A tyrosine sat in the middle of this site on the Nif11-like leader peptide family natural product precursor from Treponema primitia, with a polar loop and a glutamate-rich helix nearby. All structures and binding effects described here came from computed models of the complex, and none was measured.

Target sequence: MAMHSAIEFIDRIRRDRSFRIAGYSVNTPEQFSAWIKAAGYNFTAGEIDDAFRVILLKAADEEAAEEIKEIRQWYTLQAQGMRS

Starting minibinder: SEIEEIFRILRILIALFFEELEEEVVRIIREKLAGASPEERKRAIRRAKRAIRQAKHAALKQLKSARRRLQ

The two are predicted to dock like this:
């Protein structure tokens, strides 16, 4: 259910401002990984990449797609240096 | 530690600033272009959002680079 966990994580970032702000505060990729796991999410690098692809394929319009791309950019910046 | 706390605060402030800026710019565009076609309004909003999000990403990236130089 790891891809499902990645989809839920992305949705939580979209919809929960407090959760999103907590993610902004994280300093290192190790802390970022720990924060994700502490929040109850579990996925590999491949699984979250796949989750972004699926969500983008299903995006209803250009605005929805741009929102997901912005989240992906942020995730990539935070995850830089994480083991795959 | 005091430095790590400062960078944490700066990341939060930058992210919040750009989120609020985006909301305000969209509101202004809707007001100023209320008489424009729906397509003109939609295009202006999309362009503004893209520019603001690009600036946010660039600022956060520069902050990460600055933090690394202090390590």
């Amino acid at each position: 259910m790891a891809m499902h966990s990645a989809i839920e994580f992305i949705d939580r970032i979209r919809r929960d401002r407090s959760f999103r702000i907590a993610g902004y505060s994280v300093n290192t990729p190790e802390q970022f990984s720990a924060w994700i796991k502490a929040a109850g999410y579990n996925f590999t690098a491949g699984e979250i990449d796949d989750a972004f692809r699926v969500i983008l394929l299903k995006a209803a319009d250009e605005e929805a797609a741009e929102e997901i791309k912005e989240i992906r950019q942020w995730y990539t910046l935070q995850a830089q240096g994480m083991r795959s | 530690s005091e430095i790590e706390e400062i960078f944490r605060i700066l990341r939060i402030l930058i992210a919040l600033f750009f989120e609020e800026l985006e909301e305000e710019v969209v509101r202004i565009i809707r007001e100023k272009l209320a008489g424009a076609s729906p397509e003109e309004r939609k295009r202006a909003i999309r362009r503004a959002k893209r520019a603001i999000r690009q600036a946010k990403h660039a600022a956060l990236k520069q902050l990460k680079s600055a933090r690394r130089r202090l390590q």

The binder had 71 residues in two helices, both of which met that tyrosine, Y24. Its first helix ran along target R20 to N27, and its second along target E62 to Q80. Each candidate was made from, and compared with, the parent, meaning the best design so far.

The first candidate combined R to F at position 53 with K to F at position 61, both in the second helix, and was computed to be unfavorable. R53 had rested on target E70, and K61 had grazed target L77. The altered binder could not be placed reliably, and neither replacement could be blamed alone.

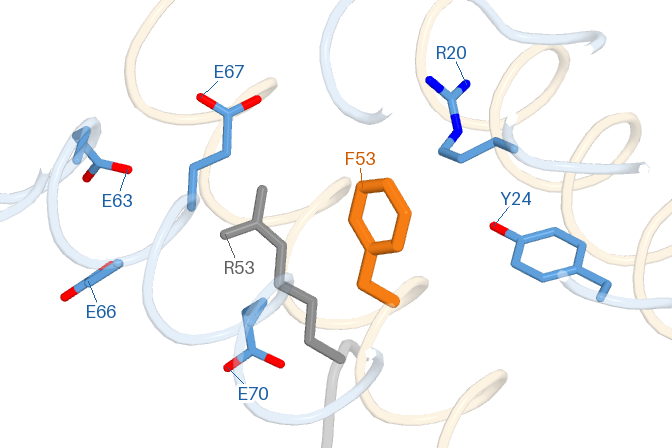
R to F at position 53, with the old side chain gray, the new one orange, and target residues including Y24, E66 and E70 blue. Here and below, any dashes link polar atoms that lie close in one sampled model; a bond that most other predictions lack is treated as absent in the text.

K to Y at position 56 was computed to be unfavorable. This second-helix lysine had hydrogen-bonded to target Y24 and paired with target E70. Tyrosine lacks the charge for that salt bridge, which may explain why no dependable binding mode emerged.

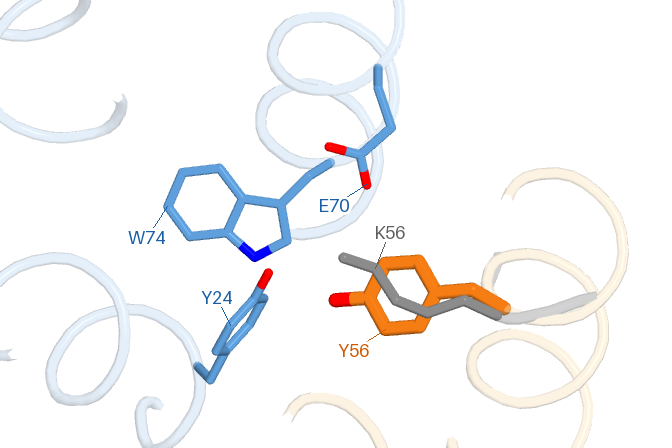
K to Y at position 56, laid onto the parent's pose near target Y24, E70 and W74.

Three first-helix replacements, I to V at position 12, L to E at position 16 and E to R at position 31, were computed to be neutral together, so the parent stayed. Positions 12 and 16 still touched target S25 and I21 respectively, while position 31 had no lasting partner. Target Y24 gained packing from binder L60 but lost its hydrogen bond from binder E19.

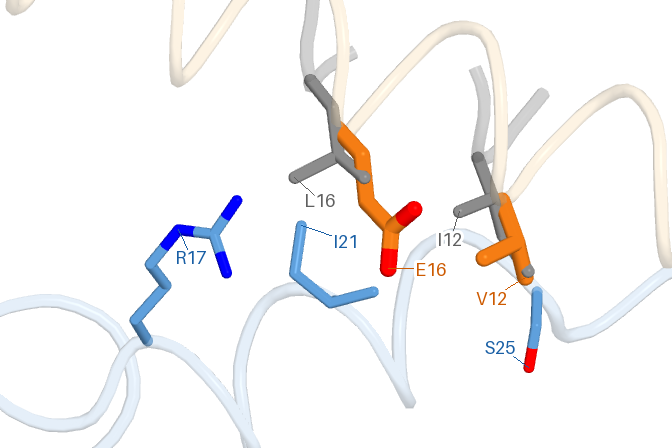
I to V at position 12 and L to E at position 16, beside target R17, I21 and S25.

The computed effect of R to I at position 50, in the second helix, was unfavorable. Isoleucine could not supply the arginine's salt bridge to target E66, and the binder's placement became uncertain.

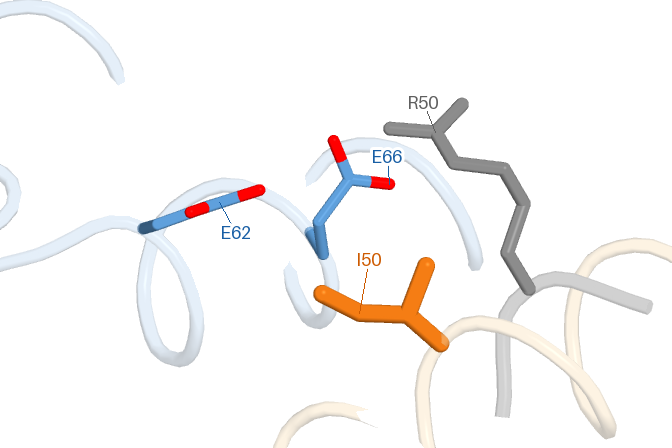
R to I at position 50, with target E62 and E66.

A candidate with A to I at position 15, E to H at position 19 and L to M at position 60 was computed to be unfavorable. A15 had lain against target Y24, E19 had bonded to target R20 and Y24, and L60 had skimmed target L77. Crowding at the tyrosine or a lost charge pair was plausible, but there was no trustworthy model to distinguish them.

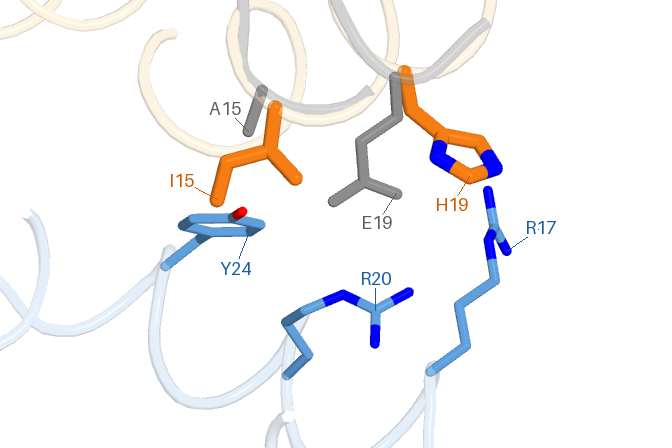
E to H at position 19 and A to I at position 15, laid onto the parent's pose near target R17, R20 and Y24.

Combining E to D at position 4, I to V at position 12 and R to F at position 53 made little computed difference, and none was kept. D4 held target N27 through a backbone hydrogen bond, V12 stayed on target S25, and F53 covered target E70 and Q73. New packing by binder H57 and L60 may have offset the loss of two links, binder E19 to target Y24 and binder K56 to target E70.

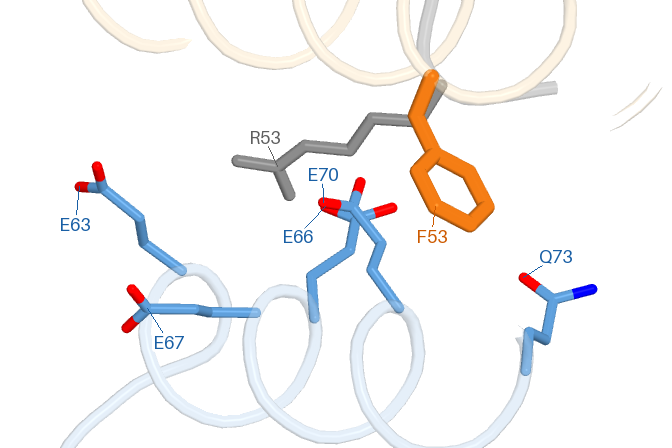
R to F at position 53, among target E66, E70 and Q73.

R to Y at position 46, R to K at position 50 and R to H at position 68 were together computed to be neutral, leaving the parent unchanged. Along the second helix, salt bridges to target E62 and E66 gave way to packing on the same residues, and a faint contact with target Q80 disappeared. The lysine's positive charge may still have suited this acidic patch.

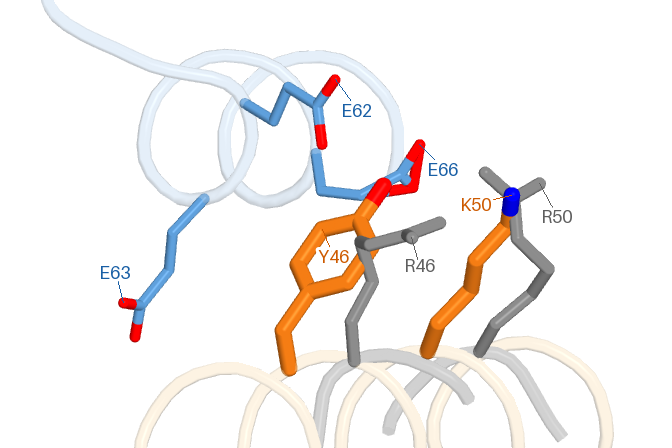
R to Y at position 46 and R to K at position 50, facing target E62, E63 and E66.

R to E at position 50 was computed to be unfavorable. It put an acid where arginine had paired with target E66, and repulsion was a likely reason that no convincing complex formed.

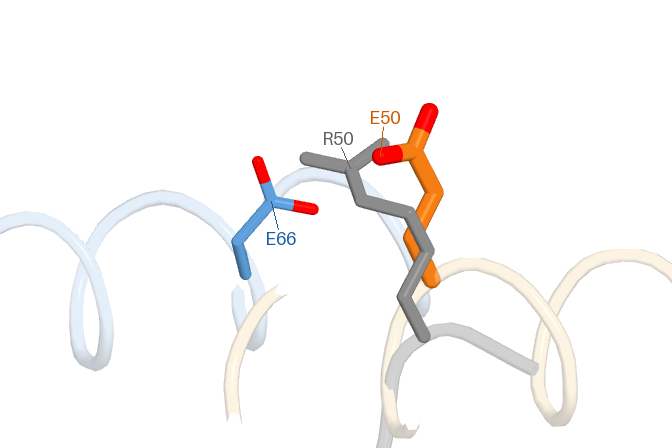
R to E at position 50, next to target E66.

For R to H at position 8 with K to V at position 61, the computed outcome was unfavorable. R8, in the first helix, had leaned on target S25, while K61 had only brushed target L77. The candidate's docking was uncertain, and these modest contacts did not reveal why.

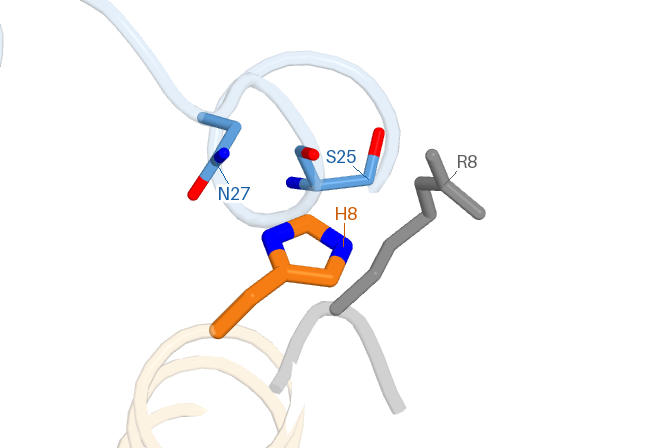
R to H at position 8, near target S25 and N27.

R to K at position 11, E to R at position 22 and R to F at position 53 were computed to be strongly favorable, and this candidate became the parent. R11 had hydrogen-bonded along target Y24 to N27, whereas K11 lay against Y24 and kept a bond to the V26 backbone. Position 22 in the first helix, previously unengaged, formed a salt bridge with target E70, while F53 covered E70 and Q73. The surrounding gains and losses matched those of the neutral F53 candidate, including binder K56 losing its salt bridge. R22 may have compensated by taking over E70, but its contribution was not separated from that of K11.

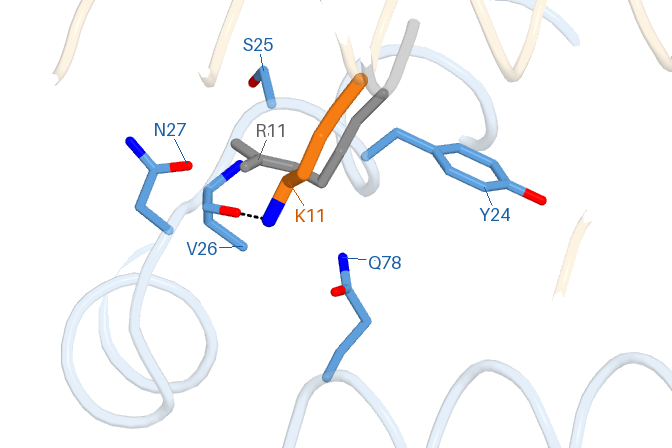
R to K at position 11, with target Y24, S25, V26 and N27.

On this parent, R to Y at position 67 was computed to be favorable and was carried forward. The side chain, near the end of the second helix, switched from target N27 to M82, and binder F7 and K11 also closed around that methionine. Aromatic rings pack well against methionine, so this cluster probably helped. Binder E4 traded a hydrogen bond to target N27 for a salt bridge with target R83, and binder K64 lost its bond to the target L77 backbone.

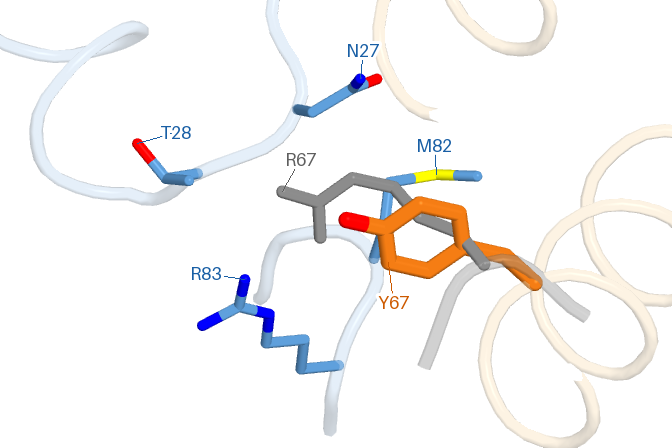
R to Y at position 67, with target N27, M82 and R83.

K to F at position 61, made alone, was computed to be strongly unfavorable. Both side chains scarcely reached target L77, so the local contact did not explain the result. Elsewhere, binder E4, F7 and H57 lost target R83, M82 and Q73 respectively, while new contacts with target Q31 and N27 suggested a shifted fit.

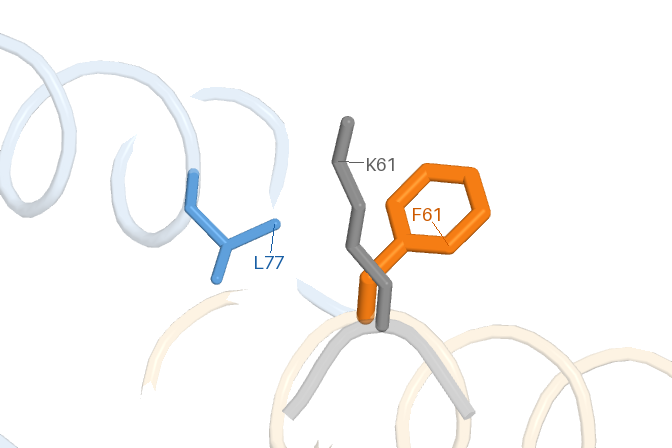
K to F at position 61, beside target L77.

A candidate joining F to L at position 7, L to F at position 60 and Y to W at position 67 was computed to be unfavorable. L7 and W67 both retained target M82, and L7 added target N27. F60 kept target Y24 but lost L77, and binder K64 lost a hydrogen bond to target S84. Either loss may have mattered.

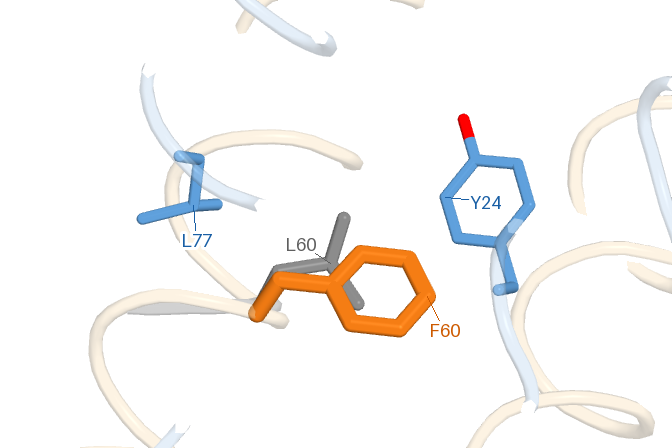
L to F at position 60, with target Y24 and L77.

The pair E to D at position 4 and I to V at position 12 was computed to be favorable and entered the parent. D4 kept the backbone hydrogen bond to target N27 but gave up the salt bridge with target R83, while V12 touched target Y24 as well as S25. Shorter side chains may have seated the first helix better. Both had appeared in a neutral candidate earlier, so their value seemed to depend on context.

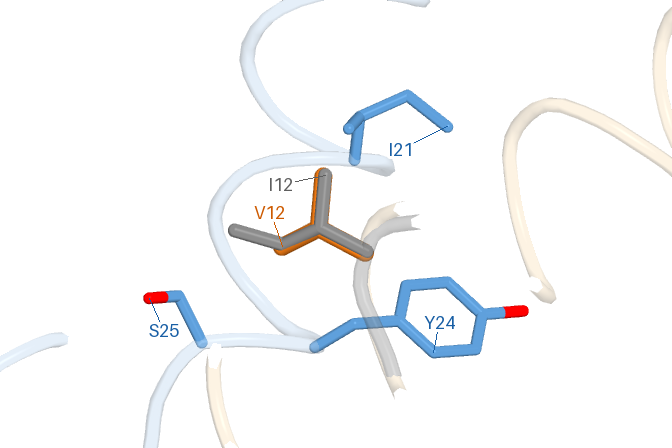
I to V at position 12, near target I21, Y24 and S25.

E to K at position 20 with R to M at position 50 had a strongly unfavorable computed effect. Each helix lost a charge that had formed a salt bridge, E20 with target R17 and R50 with target E66. No reliable arrangement was found, consistent with poorer charge matching.

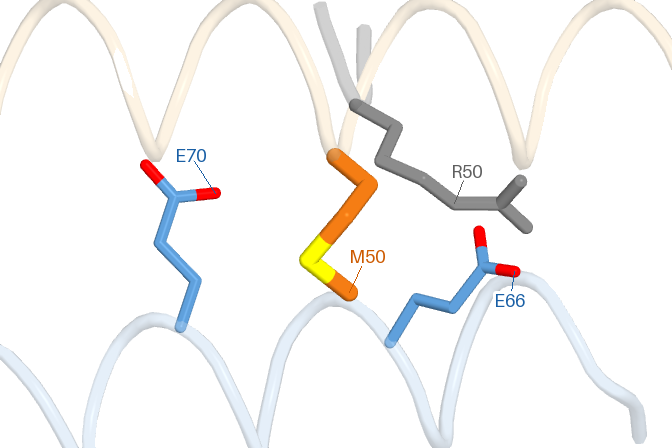
R to M at position 50, facing target E66 and E70.

Together, R to P at position 46, L to S at position 63 and R to P at position 68 were computed to be strongly unfavorable. R46 had engaged target E62 and E63, L63 had grazed target M82, and R68 had rested on target R83 and S84. The complex became ill-defined, possibly because the prolines also disrupted the second helix.

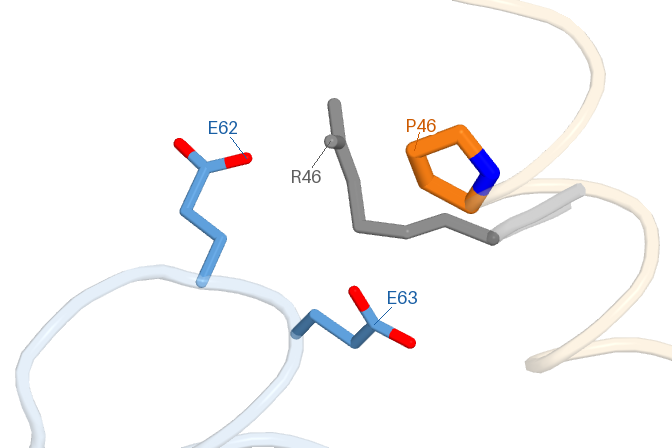
R to P at position 46, laid onto the parent's pose near target E62 and E63.

K to R at position 49 with Q to A at position 71 was computed to be unfavorable. The second-helix salt bridge from position 49 moved from target E63 to E70, while the terminal residue remained in marginal contact with target R83. The change of partner was the more plausible cause, though it was not isolated.

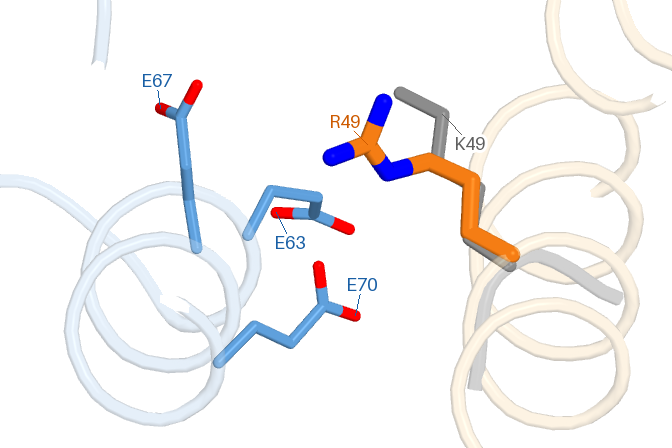
K to R at position 49, among target E63, E67 and E70.

The computed result of H to N at position 57 was strongly unfavorable. Midway along the second helix, histidine had fitted against target Q73 and L77, which the smaller asparagine hardly reached. Binder K11 also lost its bond to the target Y24 backbone, and binder R68 left target S84, suggesting a wider loosening.

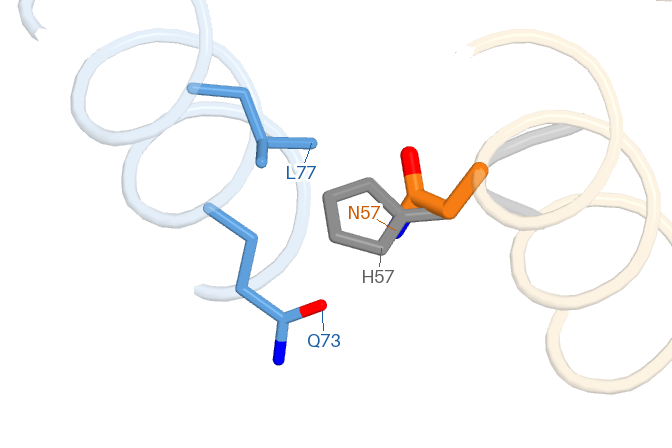
H to N at position 57, beside target Q73 and L77.

The best design carried D4, K11, V12, R22, F53 and Y67. It was computed to be far more favorable than the start, and its interface was predicted with confidence.

Final sequence: SEIDEIFRILKVLIALFFEELREEVVRIIREKLAGASPEERKRAIRRAKRAIFQAKHAALKQLKSAYRRLQ

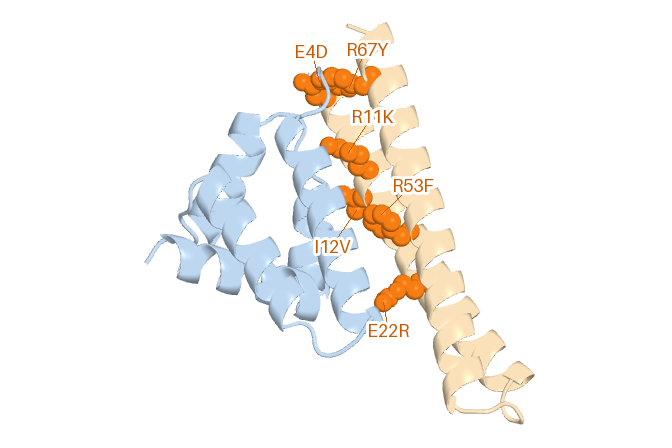
The final complex, with the target pale blue, the binder pale orange, and side chains that differ from the start as orange spheres.

Overall, the predictions favored a binder that surrounded target Y24 with compact nonpolar side chains at positions 12 and 15, leucine at 60, and lysines at 11 and 56. They favored rings at 53 and 57 over target E70, Q73 and L77, and aromatics at 7 and 67 around target M82, with binder K64 bonding to the target's tail and a short acid at 4 beside target N27. The preferred charges were complementary: acids at 19, 20 and 23 faced the target's R17 and R20 patch, and bases at 46, 49 and 50 faced target E62, E63 and E66. Binder K11, R22 and F53 were supported only as a set, and R22's salt bridge was not among the final contacts. The predictions argued against removing the positive charge at 50 or 56, shrinking H57, or placing phenylalanine at 61, and, less directly, against prolines in the second helix.